A valine on a strand of the target lies between a histidine and a leucine of the binder, with its backbone available for hydrogen bonding. The target is the S1 motif domain of polyribonucleotide nucleotidyltransferase from Coxiella burnetii, and the binder is a 123-residue nanobody. All structures and binding outcomes here are computational estimates, and none has been measured.

Target sequence: GKVYEGTVVKITDFGAFVQILPNTQGLVHISQIAQERVENVRDYLEEGQVIRVKVIEIDRQGRVRLSMK

Starting nanobody: EVQLLESGGGEVQPGGSLRLSCAASGFTISDYHLSWYRQAPGKQREWVSVILTTGMTFYAESVKGRFTISRDNAKNTLYLQMSSLRAEDTAVYYCVRQYPVVGLKDKRGRNYWGQGTLVTVKP

The predicted pose of the binder on its target:
């Protein structure tokens, strides 16, 4: 878990892609946005928004998974 | 007390350049994340670029390689250098002071927006 201030670059139905370093994007899954159940990502996030995220996993394909929790 | 005053907009030919400025007062710009957003007629507001307190910068894909965000801490001023301008860049451009979002449902009223400056790229 290293913590970054990342910038939301794309919103999807299942979460948000977040730029954390010049060459690194990760995904905040909808389940990782808040402690309560999130029904709609856009109720919480928008493109361009700066958010605090923690790296929770890097998978075998190198995909970075992030959490706002 | 907090003010963001954009300037530098105008008419430009395709392929041209403009530099937008945002003079800030009532706060120290290096203490905040600062952004440019734009809104074209009939379209939703669109993020353009951000400069973080660390000095790290990020860009929307549509402007990457053509626009450069920067700041001058001594003048308390944010800039957007725009080059290779296209008709699609026509919009009102806004300077925005950002707060980091921390897992909250309602984020209304957290950002402070300037009045905007119009950029028109002639067809």
């Amino acid at each position: 878990g290293k913590v970054y201030e990342g910038t939301v670059v794309k919103i999807t139905d299942f979460g948000a892609f977040v730029q954390i370093l010049p060459n690194t994007q990760g995904l905040v899954h909808i389940s990782q946005i808040a402690q309560e159940r999130v029904e709609n990502v856009r109720d919480y996030l928008e493109e361009g928004q700066v958010i605090r995220v923690k790296v929770i996993e890097i998978d075998r394909q190198g995909r970075v998974r992030l959490s706002m929790k | 007390e907090v003010q963001l005053l954009e300037s530098g907009g105008g008419e430009v030919q395709p392929g041209g350049s403009l530099r937008l400025s945002c003079a800030a007062s009532g706060f120290t710009i290096s203490d905040y994340h600062l952004s440019w957003y734009r809104q074209a007629p009939g379209k939703q507001r669109e993020w353009v670029s951000v400069i973080l307190t660390t000095g790290m910068t990020f860009y929307a894909e549509s402007v990457k390689g053509r626009f450069t965000i920067s700041r001058d801490n001594a003048k308390n001023t944010l800039y957007l250098q725009m080059s290779s301008l296209r008709a699609e860049d026509t919009a009102v451009y806004y300077c925005v002071r950002q707060y980091p979002v921390v897992g909250l449902k309602d984020k209304r009223g957290r950002n402070y927006w300037g009045q905007g400056t119009l950029v028109t790229v002639k067809p």

Numbering runs sequentially along each chain and follows no antibody scheme. The valine is target Val50, flanked by binder His33 in the CDR1 loop and Leu52 in CDR2. The binder has its own Val50, which rests against target Thr7. In the nanobody framework, Trp47 covers target Thr7, Val9, Glu47 and Gly48, while Tyr37 hydrogen-bonds to the Glu47 backbone.

## Trial 1: P100Y+K105L

If the binder takes on P100Y+K105L in CDR3, its engagement with the target is predicted to suffer. Pro100 originally grazes target Glu5 and Val50, and Lys105 lies against target Tyr44. The variant cannot be placed reliably on the target, so contacts cannot show which replacement is responsible.

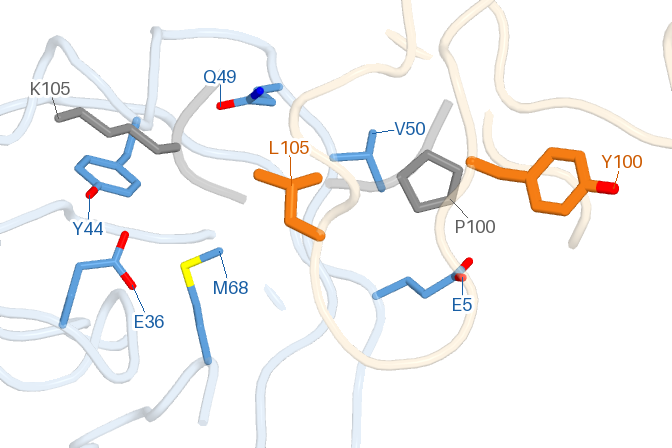
P100Y+K105L overlaid on the earlier pose near target Glu5, Tyr44 and Val50, with old side chains gray, new ones orange and target residues blue. The close-ups each come from a single predicted structure, whose polar contacts are dashed; only those that persist from model to model count as bonds in the text.

## Trial 2: H33K

Versus the starting design, the H33K variant is predicted to be much the weaker binder. His33 hydrogen-bonds to target Glu5 and leans on target Val50, whereas the lysine variant has no dependable pose. Positive charge near the glutamate is apparently no substitute for the compact ring.

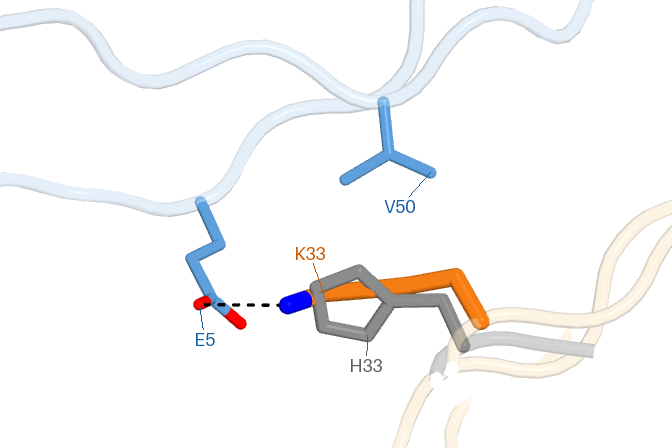
H33K beside target Glu5 and Val50.

## Trial 3: H33L+Q98N

In models of the complex, the H33L+Q98N variant binds far less favorably than the starting design. Leucine cannot reproduce the hydrogen bond to target Glu5, and asparagine shortens the CDR3 side chain that reaches the backbone of target Gly48. Either could matter, and the resulting pose is uncertain.

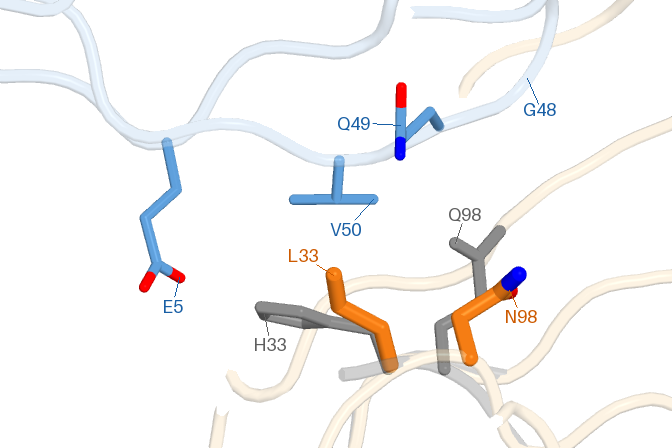
H33L+Q98N overlaid on the earlier pose, with target Glu5, Gly48 and Val50.

## Trial 4: D106G+K107A

With D106G+K107A in CDR3, engagement is expected to improve. Asp106 has no lasting contact, but Gly106 forms a backbone hydrogen bond with target Asp43. Ala107 gives up the lysine's contact with target Tyr44. Elsewhere, binder Tyr37 gains a bond to target Glu46, and Gln98 trades the target Gly48 backbone for that of Val50, which binder Val101 releases. Removing a negative charge near acidic residues plausibly helps, though neither replacement is tested alone. Both are carried forward.

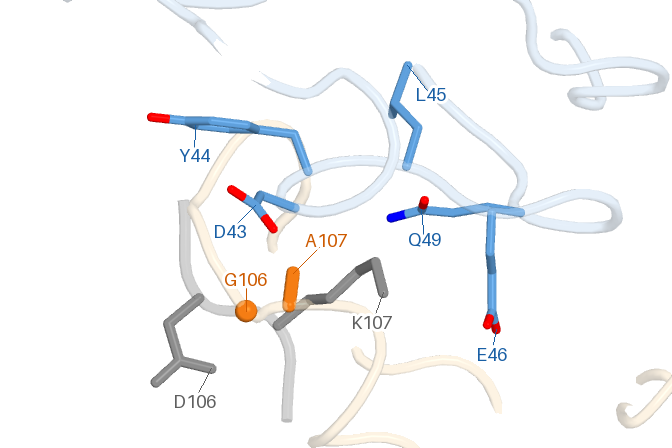
D106G+K107A near target Asp43, Tyr44 and Glu46.

## Trial 5: T53I+R108E

Against the best design so far, T53I+R108E gives a much weaker predicted binder. In CDR2, Thr53 only brushes target Glu5. In CDR3, Arg108 bonds to the target Arg42 backbone and lies against Glu46. Neither new residue holds a contact, and binder Leu52 leaves target Val50. Repulsion between the new glutamate and target Glu46 may contribute.

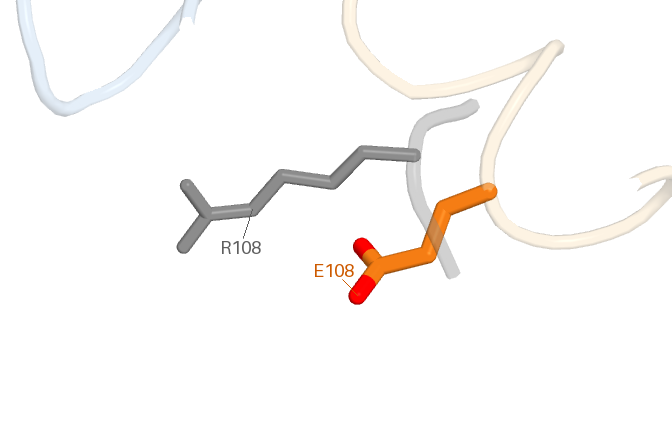
R108E, with the old binder overlaid on the new pose.

## Trial 6: F58N+V101Y

In the modelled complex, the F58N+V101Y variant binds more favorably than the best design so far. Asn58 in CDR2 keeps the phenylalanine's contacts with target Thr7 and Gln19 and adds a hydrogen bond to Thr7. Nearby, binder Met56 settles against target Leu21 and Pro22. Neither valine nor tyrosine at CDR3 position 101 holds a contact here. An amide seems well suited to the polar threonine and glutamine, but the gain belongs to the pair, and both replacements are kept.

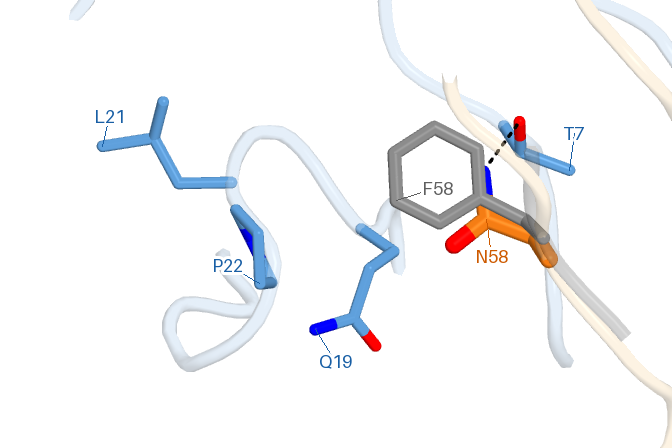
F58N with target Thr7, Gln19, Leu21 and Pro22.

## Trial 7: V50L

If the binder takes on V50L in CDR2, its predicted engagement falls sharply. Leucine retains the contact with target Thr7 and also reaches target Val50, but binder Tyr37 and Gln98 lose their bonds to the target backbone at Glu47 and Val50, respectively. The extra bulk may wedge the surfaces apart.

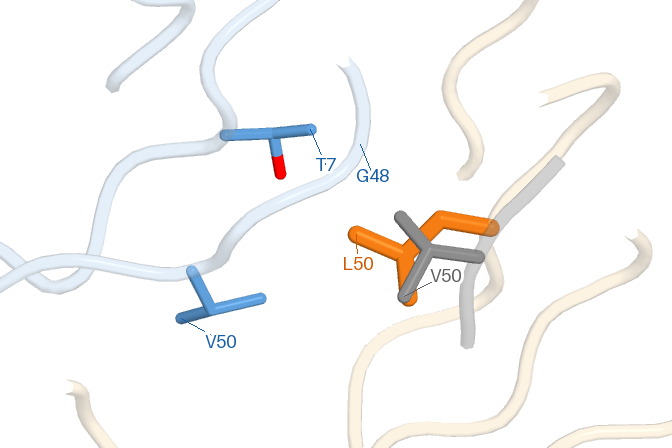
Binder V50L facing target Thr7, Gly48 and Val50.

## Trial 8: Q98N+R108K

Versus the best design so far, the Q98N+R108K variant is expected to bind far more weakly. Gln98 by now bonds to the backbones of both target Gly48 and Val50, and the shorter asparagine reaches only Gly48. Lys108 touches target Leu45 and Glu46 and bonds to the Arg42 backbone, but lacks the arginine's salt bridge to Glu46. Even conservative replacements can alter the reach that such bonds need.

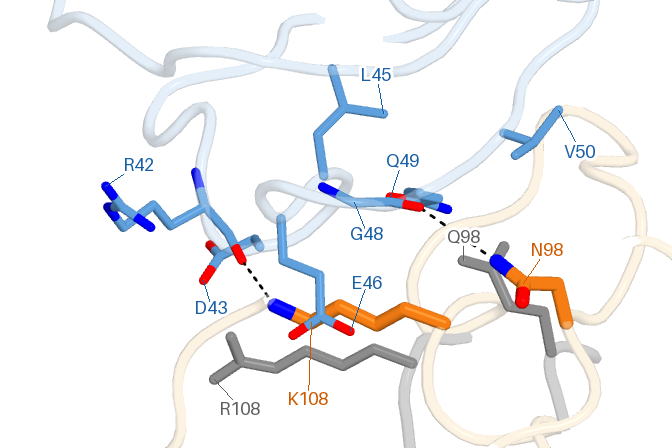
Q98N+R108K with target Arg42, Glu46, Gly48 and Val50.

## Trial 9: H33N

In the computed complex, the H33N variant binds less favorably than the best design so far. Asparagine preserves both the bond to target Glu5 and the contact with target Val50, and binder Tyr101 gains a backbone bond to that valine. The contacts do not explain the decline.

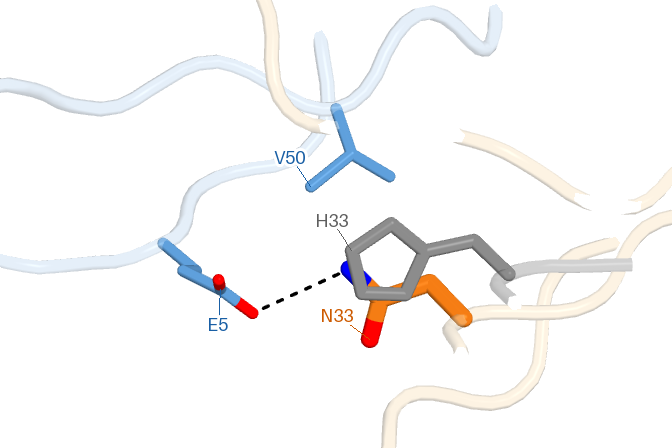
H33N next to target Glu5 and Val50.

## Trial 10: N58G+L104F

Introducing N58G+L104F is predicted to impair engagement. Gly58 loses the hydrogen bond and packing at target Thr7 and scarcely reaches Gln19, although the binder Thr57 backbone now bonds to that glutamine. In CDR3, Phe104 merely skims target Tyr44, as leucine does. The missing amide is the more visible cause, but its effect is not isolated.

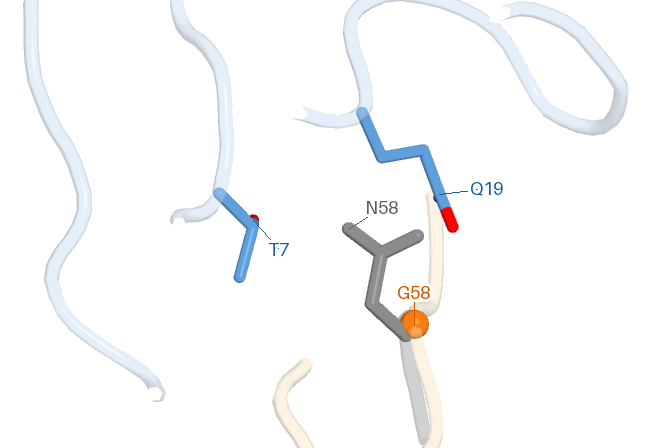
N58G opposite target Thr7 and Gln19.

## Trial 11: Q98H

Compared with the best design so far, the Q98H variant is a far weaker binder in the prediction. Histidine loses the glutamine's bonds to the target backbone at Gly48 and Val50, hardly touching either. Binder Leu104 finds target Arg52, Met68 and Lys69, while binder Lys105 and Arg108 lose packing. A rigid ring probably cannot place its polar atoms where the flexible amide does.

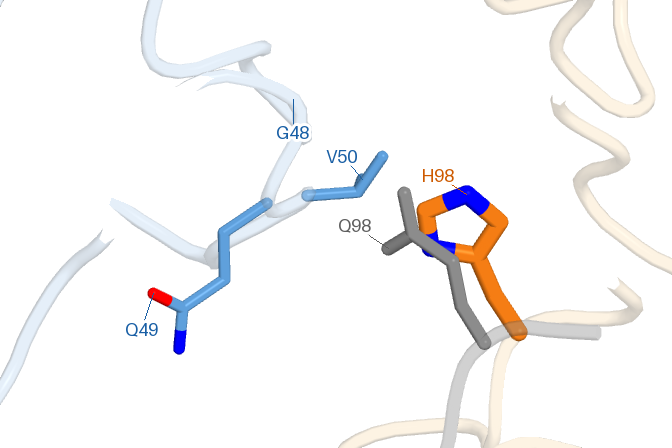
Q98H alongside target Gly48, Gln49 and Val50.

## Trial 12: T53A+N111K

When modelled with the target, the T53A+N111K variant binds far less favorably than the best design so far. Lys111 in CDR3 turns a marginal contact with target Glu46 into a salt bridge, while Ala53 drops a faint contact with target Glu5. Binder Gln98 also loses its bond to target Val50, and Lys105 leaves target Asp43. The new charge pair seems unable to offset these losses.

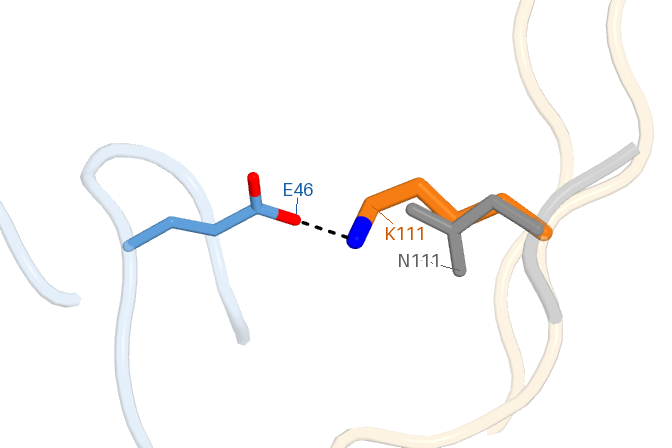
N111K with target Glu46.

## Trial 13: H33G+Y101G

If the binder takes on H33G+Y101G, engagement is expected to be greatly impaired. Gly33 loses the bond to target Glu5 and the contact with target Val50. Gly101 gains backbone bonds to target Val50 and Arg52, and binder Thr53 picks up Glu5, yet binder Tyr37, Trp47 and Asn58 each lose a contact. Removing the histidine is a likely cause, given the other replacements there.

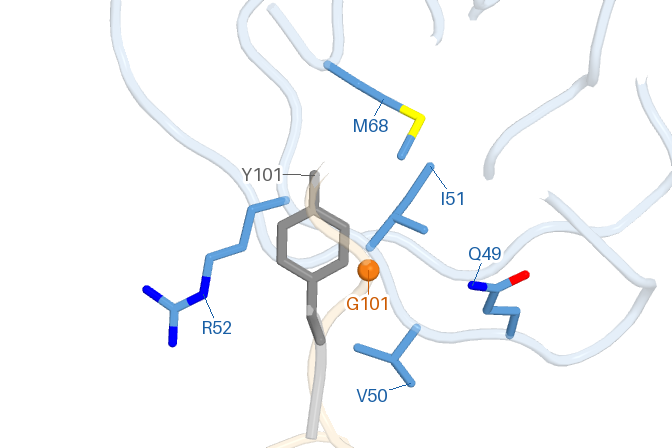
Y101G near target Val50, Ile51 and Arg52.

## Trial 14: M56L+G106F

Versus the best design so far, the M56L+G106F variant is predicted to be about as good a binder. Leu56 loses the methionine's contacts with target Leu21 and Pro22. Phe106 keeps the backbone bond to target Asp43 and adds packing against it. The effects may cancel, or both may be small. Neither replacement is kept.

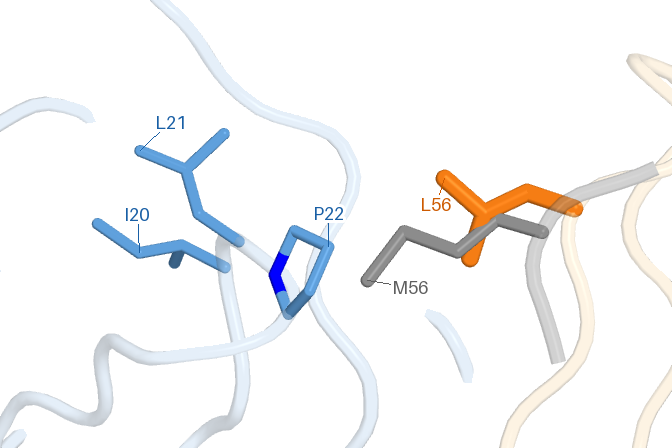
M56L beside target Ile20, Leu21 and Pro22.

## Trial 15: V50Q+Y101Q

In the model, the V50Q+Y101Q variant binds far less favorably than the best design so far. Gln50 exchanges packing at target Thr7 for a bond to the target Val50 backbone, and Gln101, unlike the tyrosine, engages target Arg52. The binder shifts, and its Arg110 pairs with target Asp43, but His33 loses its bond to target Glu5 and Trp47 leaves target Thr7 and Val9. As with leucine, a longer side chain at binder position 50 may not fit.

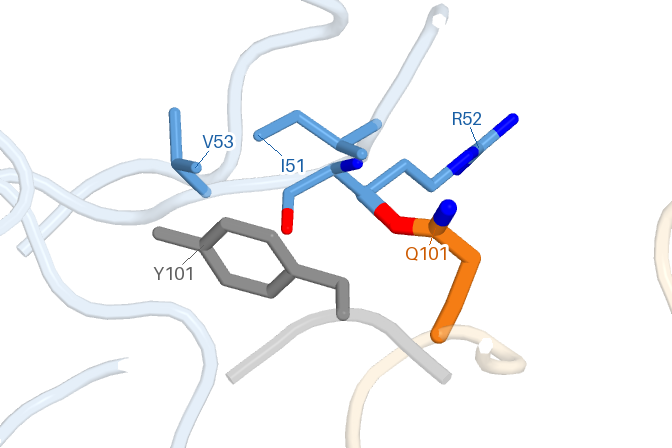
Y101Q near target Ile51, Arg52 and Val53, with the old binder overlaid on the new pose.

## Trial 16: A107K

With A107K, which restores the original lysine, engagement is predicted to be enhanced. Neither alanine nor lysine holds a target contact here, so the effect appears indirect. CDR3 rearranges: the Val102 and Gly103 backbones bond to target Arg52, and Leu104 meets target Val3. Binder Lys105 and Arg108 give up their packing against target Asp43, Tyr44 and Glu46. The replacement is kept.

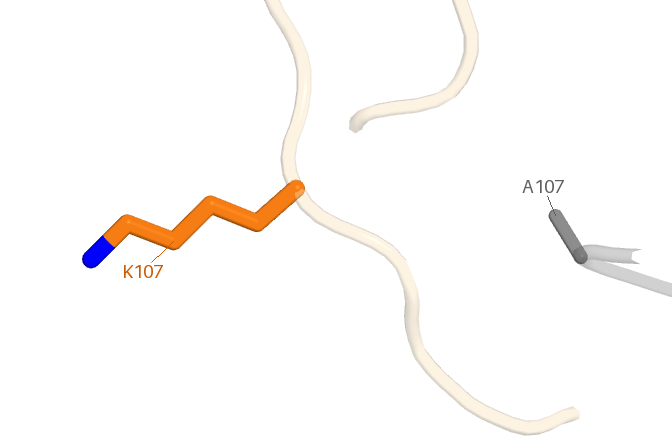
A107K, with the old binder superposed on the new pose.

## What the target wants

The best design overall comes from trial 16. It differs from the start by F58N+V101Y+D106G and is predicted to bind far better.

Final nanobody: EVQLLESGGGEVQPGGSLRLSCAASGFTISDYHLSWYRQAPGKQREWVSVILTTGMTNYAESVKGRFTISRDNAKNTLYLQMSSLRAEDTAVYYCVRQYPYVGLKGKRGRNYWGQGTLVTVKP

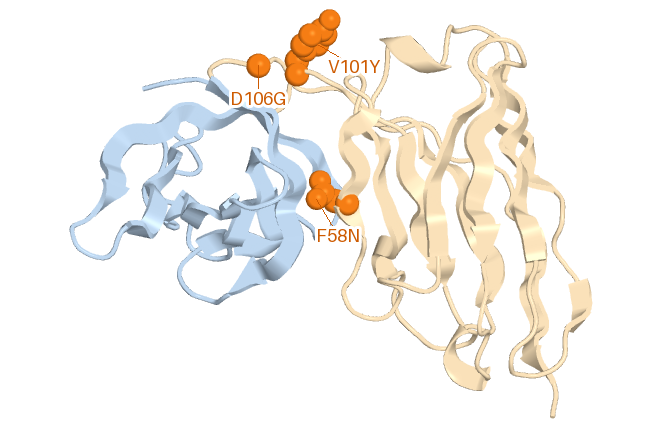
The final complex, with the target pale blue, the binder pale orange and side chains that differ from the start as orange spheres.

The predictions favor a closely fitted core. Binder position 33 does best with histidine, which bonds to target Glu5 while touching Val50. Position 98 suits glutamine, whose amide reaches the target backbone at both Gly48 and Val50. Binder position 50 suits a compact valine against target Thr7, and asparagine at 58 offers that threonine a hydrogen bond. Around them, binder Trp47, Leu52 and Met56 supply packing, Tyr37 bonds to the target Glu47 backbone, and Arg45 forms a salt bridge with target Glu46.

In CDR3, the favored arrangement gathers Tyr101 through Leu104 around target Arg52, largely through backbone bonds, with Leu104 also nestled among target Val3, Val53, Lys54 and Met68. Lysine at 107 seems to support this without a contact of its own.

The predictions argue against replacing binder His33 or Gln98 and against enlarging binder Val50. Less directly, they disfavor acidic residues at 106 and 108, near target Asp43 and Glu46. A new contact is not expected to help if it costs the hydrogen bonds of the core.